The binder covers a largely helical patch on a YciI family protein from Pseudomonadota. Leucines and a glycine lie among charged side chains on this surface, with a loop and a little of a strand alongside.

The target sequence is: MPYAISWMDEPGTAELRLELRGAHLDYMRENLARVLASGGLLDDPGEVGLGGLILLDIDSREEAEDFVKADPFYTGGVYKNPVITRWRKAFYDGKAFI

The binder is a nanobody (VHH) that starts as: AVQLQASGGGFVQPGGSLRLSCAASGFTFSYFEMGWFRQAPGKEREFVSYISFSGKYTYYADSVKGRFTISRDNSKNTVYLQMNSLRAEDTATYYCAKPSGYYGTPSRADAAYWGQGTQVTVSS

Predicted complex (target, then binder):
Amino acid sequence: MPYAISWMDEPGTAELRLELRGAHLDYMRENLARVLASGGLLDDPGEVGLGGLILLDIDSREEAEDFVKADPFYTGGVYKNPVITRWRKAFYDGKAFI
Amino acid sequence: AVQLQASGGGFVQPGGSLRLSCAASGFTFSYFEMGWFRQAPGKEREFVSYISFSGKYTYYADSVKGRFTISRDNSKNTVYLQMNSLRAEDTATYYCAKPSGYYGTPSRADAAYWGQGTQVTVSS
Repeated sequence: MPYAISWMDEPGTAELRLELRGAHLDYMRENLARVLASGGLLDDPGEVGLGGLILLDIDSREEAEDFVKADPFYTGGVYKNPVITRWRKAFYDGKAFI
Repeated sequence: AVQLQASGGGFVQPGGSLRLSCAASGFTFSYFEMGWFRQAPGKEREFVSYISFSGKYTYYADSVKGRFTISRDNSKNTVYLQMNSLRAEDTATYYCAKPSGYYGTPSRADAAYWGQGTQVTVSS
């Protein structure tokens, strides 16, 4: 049963996010088999990173916490207080699963 | 000002090799994925390859897979394209490319800044 990881970036981290973005995306690619979806939360023009959303196909909160602990954005301080919750796949990619 | 200067093109026989270089300036190079595109006369510009920020992940058009290798050196602000086993259909002007913004999608059509191209001609 999936978990959702979401966050808003810490204030004053816009340049740090750019610095670490390559490492973060590499981390995501290395773990892609466990990722249902992920993306950056952006401003309306799509020019500024504000946060992130990751949907993981995993079975435990501990595994989601371990995923966060290894994220270069987290270890580098782009975010500090992610919200980690169970996520029911009800509607996804234009399809119903309920 | 953003500048992308591709070089290393030339005239080569089928089966030959060339190595292209692209020197970049005017932006923080390591903040961008970089790509190569090409355009033959009378054809639309087409995607060849792109490379992730660190150089760890690479992507290729099917037509060049196994023959071309993209790489980058972030300390020299340079992206490279090693082209082996060249064919007549590889004849084109080759361009390195930078996405228009930090969150632009790497794709065959998404470059906003193009350097001066370098001509590659493959003929017997």

All structures and outcomes described here come from computational prediction, and none has been measured. Residues are numbered sequentially along each chain, not by an antibody scheme. Each trial edits the best design so far, called the parent sequence, and is compared with it.

What happens with Y31S/Y102R, which replaces a tyrosine in each of the binder's CDR1 and CDR3 loops? The variant comes out behind in the prediction. In the parent sequence, Tyr31 rests against the target's Leu18 and Glu19, while Tyr102 touches the same leucine and makes a backbone hydrogen bond to target Arg21. The variant cannot be placed reliably on the target, so its new contacts are unknown.

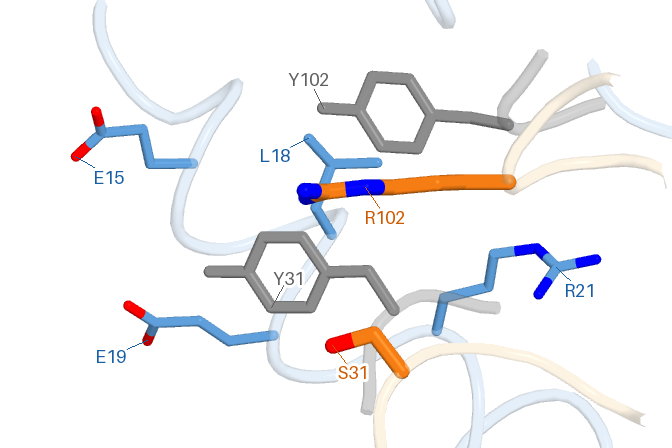
Y31S/Y102R is shown with old side chains in gray, new ones in orange, and target Glu15, Leu18, Glu19 and Arg21 in blue. Dashes in these pictures mark polar contacts in a single prediction; some don't hold up in repeat predictions, and the text doesn't count them.

How does Y31S fare alone? It is expected to reduce affinity. No dependable binding arrangement emerges, even with the binder's Tyr102 in place. Serine keeps a hydroxyl but has no ring, and is probably too small to cover target Leu18 and Glu19 as tyrosine does.

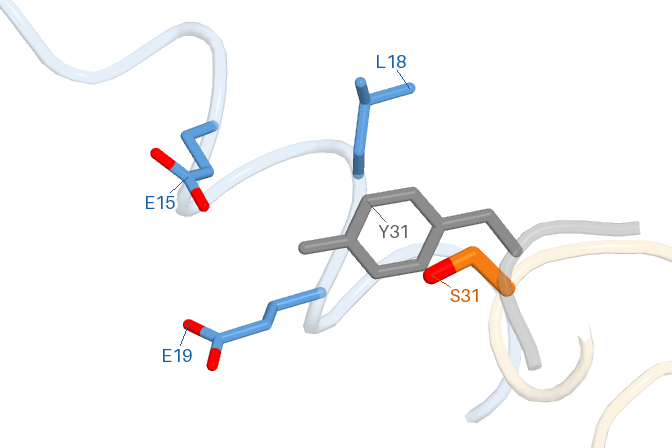
Y31S is laid onto the parent's pose beside target Glu15, Leu18 and Glu19.

What if a CDR2 edit joins it, giving Y31S/K56R? This pair is predicted to destabilize the complex. The binder's Lys56 forms a salt bridge with target Glu30, and arginine keeps the charge needed for that pairing. The modelled complex is too uncertain to show whether the bridge survives, but arginine does not make up for the serine.

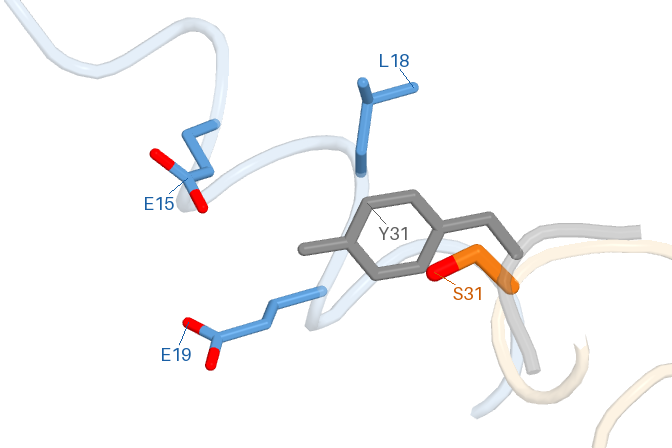
The Y31S edit of this pair is overlaid on the parent's pose near target Glu15, Leu18 and Glu19.

Does the site suit Y31E/F53Q, with polar side chains in CDR1 and CDR2? By the model, this variant is less likely to bind. The parent's Phe53 lies against target Arg21, Gly22 and Leu25, whereas neither new residue can be positioned with confidence. A glutamate at binder position 31 might be repelled by target Glu19, though the effects of the two edits cannot be separated.

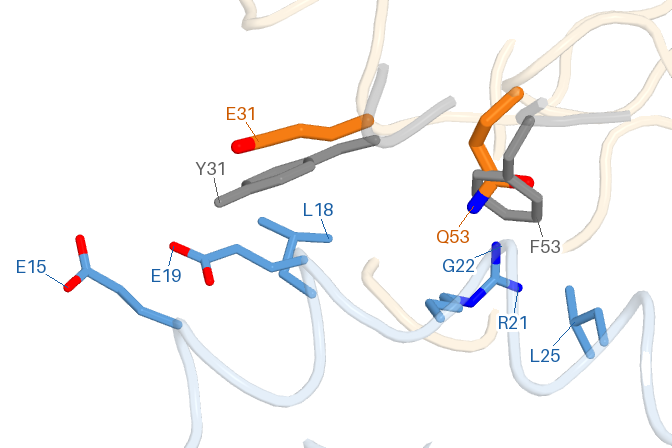
Y31E/F53Q appears with target Glu15, Leu18, Glu19, Arg21, Gly22 and Leu25.

What about making CDR1 more hydrophobic with Y31L/E33W? The change is computed to be unfavorable. The binder's Glu33 pairs with target Arg29 in the parent sequence, and tryptophan, bulky and uncharged, cannot form that salt bridge. The ring at position 31 is gone too, and without a trustworthy structure either loss could be responsible.

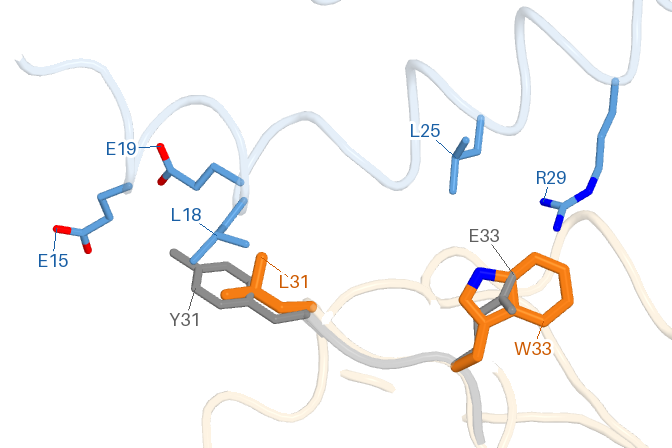
Y31L/E33W is superimposed on the parent's pose, with target Leu18, Glu19, Leu25 and Arg29 among the residues drawn.

Where does Y31L stand by itself? It falls behind the parent sequence in the prediction. Leucine might seem a natural partner for target Leu18, yet the model finds no convincing way to seat the variant. Taken with the serine result, this suggests that binder position 31 benefits from tyrosine's broad, flat side chain.

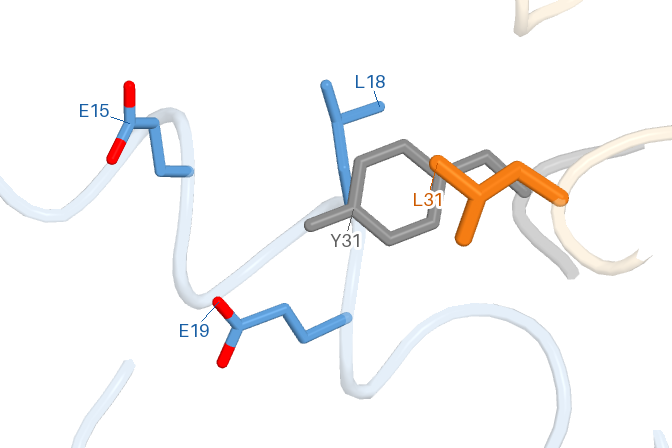
Y31L is seen next to target Glu15, Leu18 and Glu19.

How do two new charges, F53K/Y102E, affect the design? They are expected to lower affinity. Both parent residues lie near target Arg21, and each covers a target leucine: Leu25 for the binder's Phe53 and Leu18 for its Tyr102. Charged groups are costly to bury against such nonpolar surfaces, which is a plausible explanation, although the variant's own contacts remain unresolved.

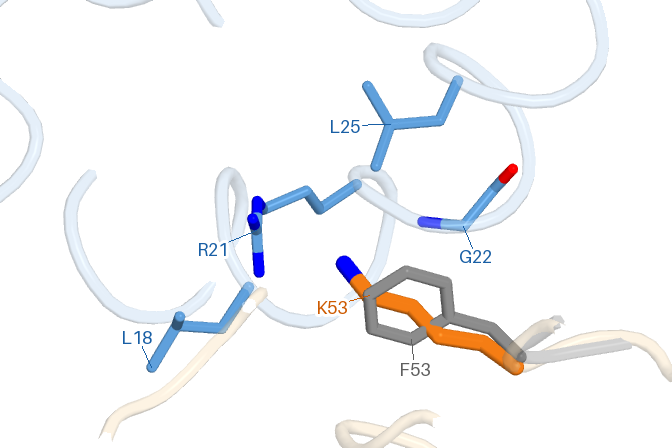
F53K is laid onto the parent's pose among target Leu18, Arg21, Gly22 and Leu25.

What does Y102R do when it is the only edit? By the model, this variant is less likely to bind, and it has no settled position. A backbone hydrogen bond to target Arg21 does not in principle require tyrosine, so the side chain is the likelier issue. Arginine may cover target Leu18 poorly while bringing positive charge close to Arg21.

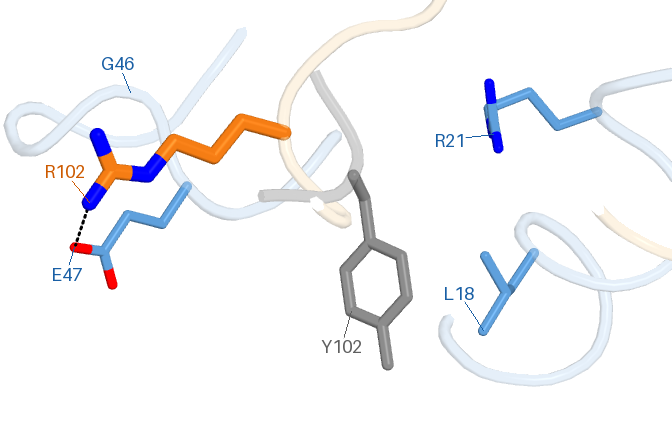
Y102R is drawn with target Leu18, Arg21, Gly46 and Glu47.

What follows from Y57H/Y103D, in CDR2 and CDR3? The predicted effect is to destabilize the complex. The binder's Tyr57 leans on target Asp26 and Arg29. Its Tyr103 reaches more widely, hydrogen bonding to target Arg17 and nestling against Arg21, Leu42, Glu47, Val48 and Gly49. No firm contacts can be assigned to the replacements, but aspartate is probably too short to fill that space and would put negative charge near Glu47.

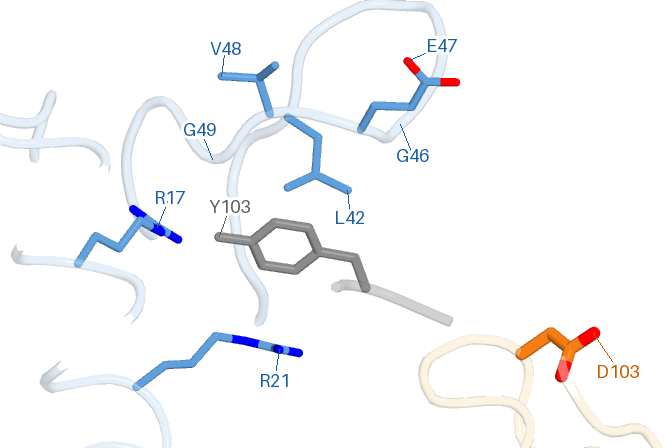
Y103D is overlaid on the parent's pose by target Arg17, Arg21, Leu42 and Gly46 through Gly49.

Suppose both CDR3 positions stay aromatic, as in Y102H/Y103F: what then? This combination is computed to be unfavorable. Phenylalanine lacks the hydroxyl that presumably links the binder's Tyr103 to target Arg17, and histidine offers target Leu18 a smaller, more polar ring. Either could matter, and the variant's placement is too doubtful to tell which.

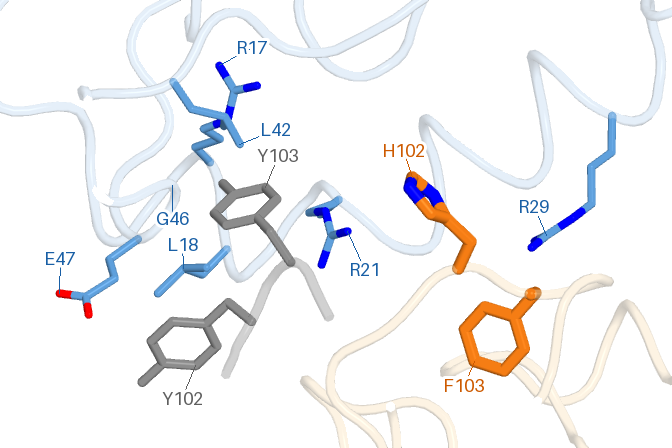
Y102H/Y103F is set onto the parent's pose, with target residues including Arg17, Leu18, Arg21 and Leu42.

How does Y31L/S54K compare with the parent sequence? It comes out behind in the prediction. Ser54, in the binder's CDR2, hydrogen bonds to target Asp26, and a lysine could in principle form a salt bridge there. No reliable structure supports that idea. Since Y31L is unfavorable alone, the trial shows only that lysine does not rescue it.

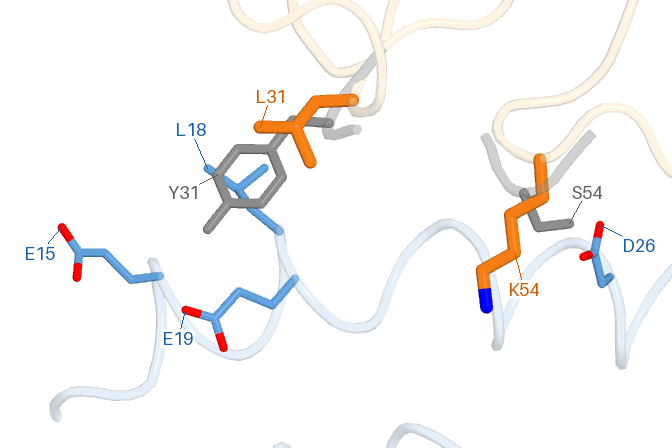
Y31L/S54K is pictured with target Glu15, Leu18, Glu19 and Asp26.

What comes of Y57W/Y103D, pairing a larger CDR2 ring with the CDR3 aspartate? These edits are predicted to destabilize the complex. Tryptophan could offer target Asp26 and Arg29 more surface than tyrosine does, but the variant settles into no clear arrangement. Both variants carrying Y103D trail the parent sequence, which hints that the many contacts of the binder's Tyr103 matter, although neither isolates that edit.

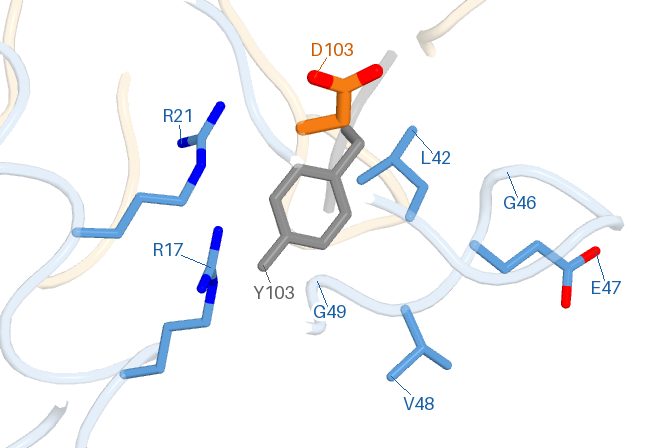
Y103D is shown with target Arg17, Arg21, Leu42 and Gly46 through Gly49.

And what of Y31L/K56N? Affinity is expected to drop. Asparagine is shorter than lysine and neutral, so the binder gives up its salt bridge to target Glu30 along with the ring over Leu18 and Glu19. The new interface is undefined, and the leucine edit could account for the outcome by itself.

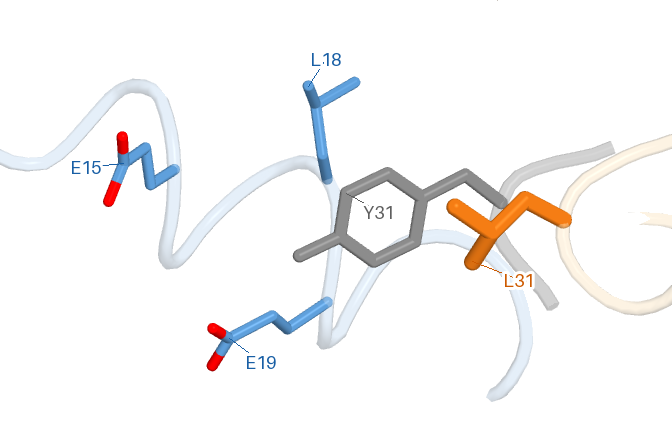
The Y31L edit of this pair appears beside target Glu15, Leu18 and Glu19.

How does F53V fare, with a small branched side chain in place of a CDR2 ring? It comes out far ahead in the prediction and replaces the starting design as the parent sequence. Where the binder's Phe53 touches target Arg21, Gly22 and Leu25, Val53 touches only Gly22, so the contacts alone do not explain the gain. Glycine leaves the helix backbone exposed, and a compact nonpolar group may fit there better than a bulky ring or the longer, polar glutamine and lysine.

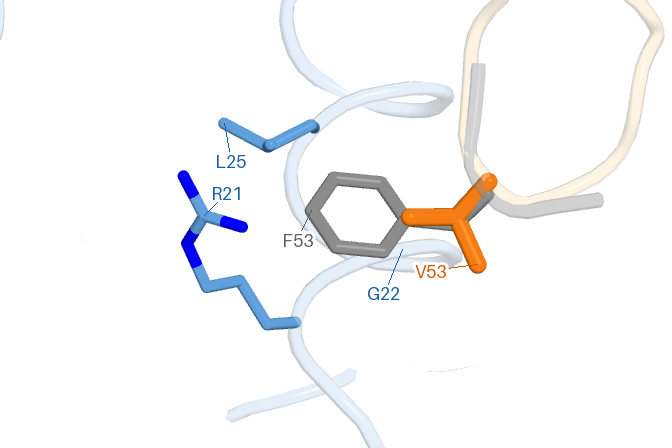
F53V is drawn with target Arg21, Gly22 and Leu25.

What is the effect of G104V/T105D, further along CDR3? The pair is expected to enhance affinity, and both edits join F53V in the parent sequence. Neither position keeps a consistent contact with the target, before or after. Elsewhere, the binder's Glu33 switches its salt bridge from target Arg29 to Arg21. The benefit may be indirect, with valine restricting the loop's flexibility or aspartate complementing an arginine-rich surface, but neither edit can be credited alone.

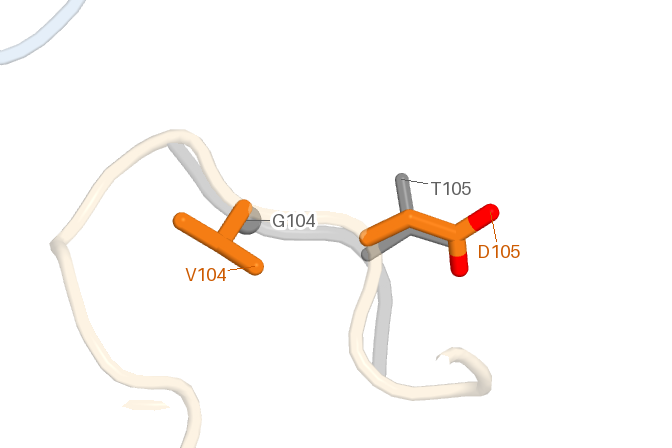
G104V/T105D is shown with no target residue close enough to be drawn.

Where does S54T/Y102I stand, with a branched side chain in each of CDR2 and CDR3? It is predicted to stabilize the complex, and both edits are kept. The binder's Thr54 retains serine's hydrogen bond to target Asp26 and adds packing against Gly22 and Asp26. Its Ile102 preserves the contact with target Leu18 and the backbone hydrogen bond to Arg21, and now rests against that arginine too. Meanwhile, the binder's Tyr31 loses a hydrogen bond and packing that it has with target Glu15 in the parent. The added packing may outweigh that loss, though each edit's share is unknown. Position 102 appears to need hydrophobic surface more than a ring, which would fit the poorer results of variants with arginine, glutamate or histidine there.

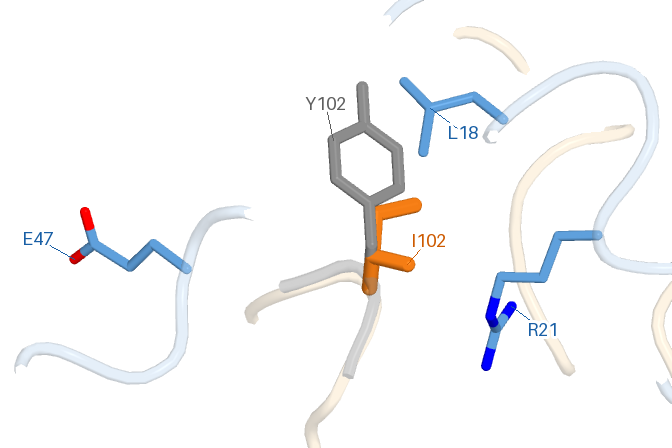
The Y102I edit of this pair is pictured with target Leu18, Arg21 and Glu47.

The best design overall carries F53V/S54T/Y102I/G104V/T105D. It comes out far ahead of the starting design in the prediction, and its interface is modelled with confidence.

Its sequence is: AVQLQASGGGFVQPGGSLRLSCAASGFTFSYFEMGWFRQAPGKEREFVSYISVTGKYTYYADSVKGRFTISRDNSKNTVYLQMNSLRAEDTATYYCAKPSGIYVDPSRADAAYWGQGTQVTVSS

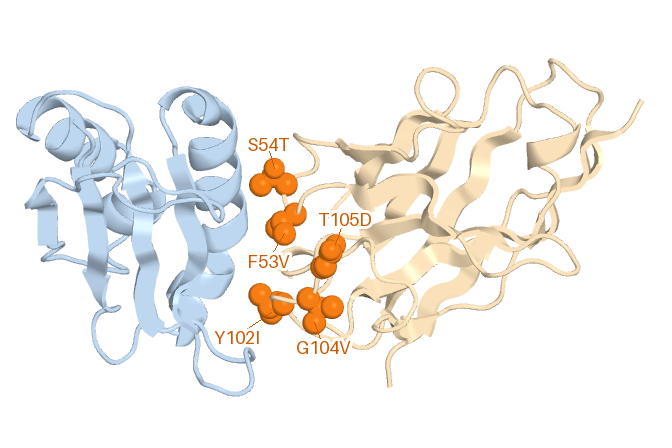
The whole final complex is shown with the target in pale blue, the binder in pale orange, and the side chains that differ from the start as orange spheres.

Against this target, the predictions favor a binder that covers the nonpolar parts of the helix and pairs with the charges around them. Target Leu18 is best met by tyrosine at binder position 31 and a hydrophobic residue such as isoleucine at 102, both of which also make backbone hydrogen bonds to target Arg21. Over target Gly22, the model prefers compact binder side chains: valine at 53 and, at 54, a small hydroxyl-bearing residue such as threonine that can hydrogen bond to target Asp26. The binder's Tyr103 links target Arg17 with Leu42 and the neighboring loop, and its Tyr57 covers target Asp26 and Arg29. An acid at binder position 33 and a base at 56 pair with target Arg21 and Glu30, respectively, although positions 33, 56, 57 and 103 are never edited alone. Valine at 104 and aspartate at 105 are favored together despite making no steady contact.

The predictions argue most directly against serine or leucine at binder position 31 and arginine at 102, and for valine over bulky phenylalanine at 53. With less certainty, because the evidence comes from combined edits, they also discourage long polar side chains at 53, glutamate at 31 or 102, and any loss of the ring or hydroxyl at 103.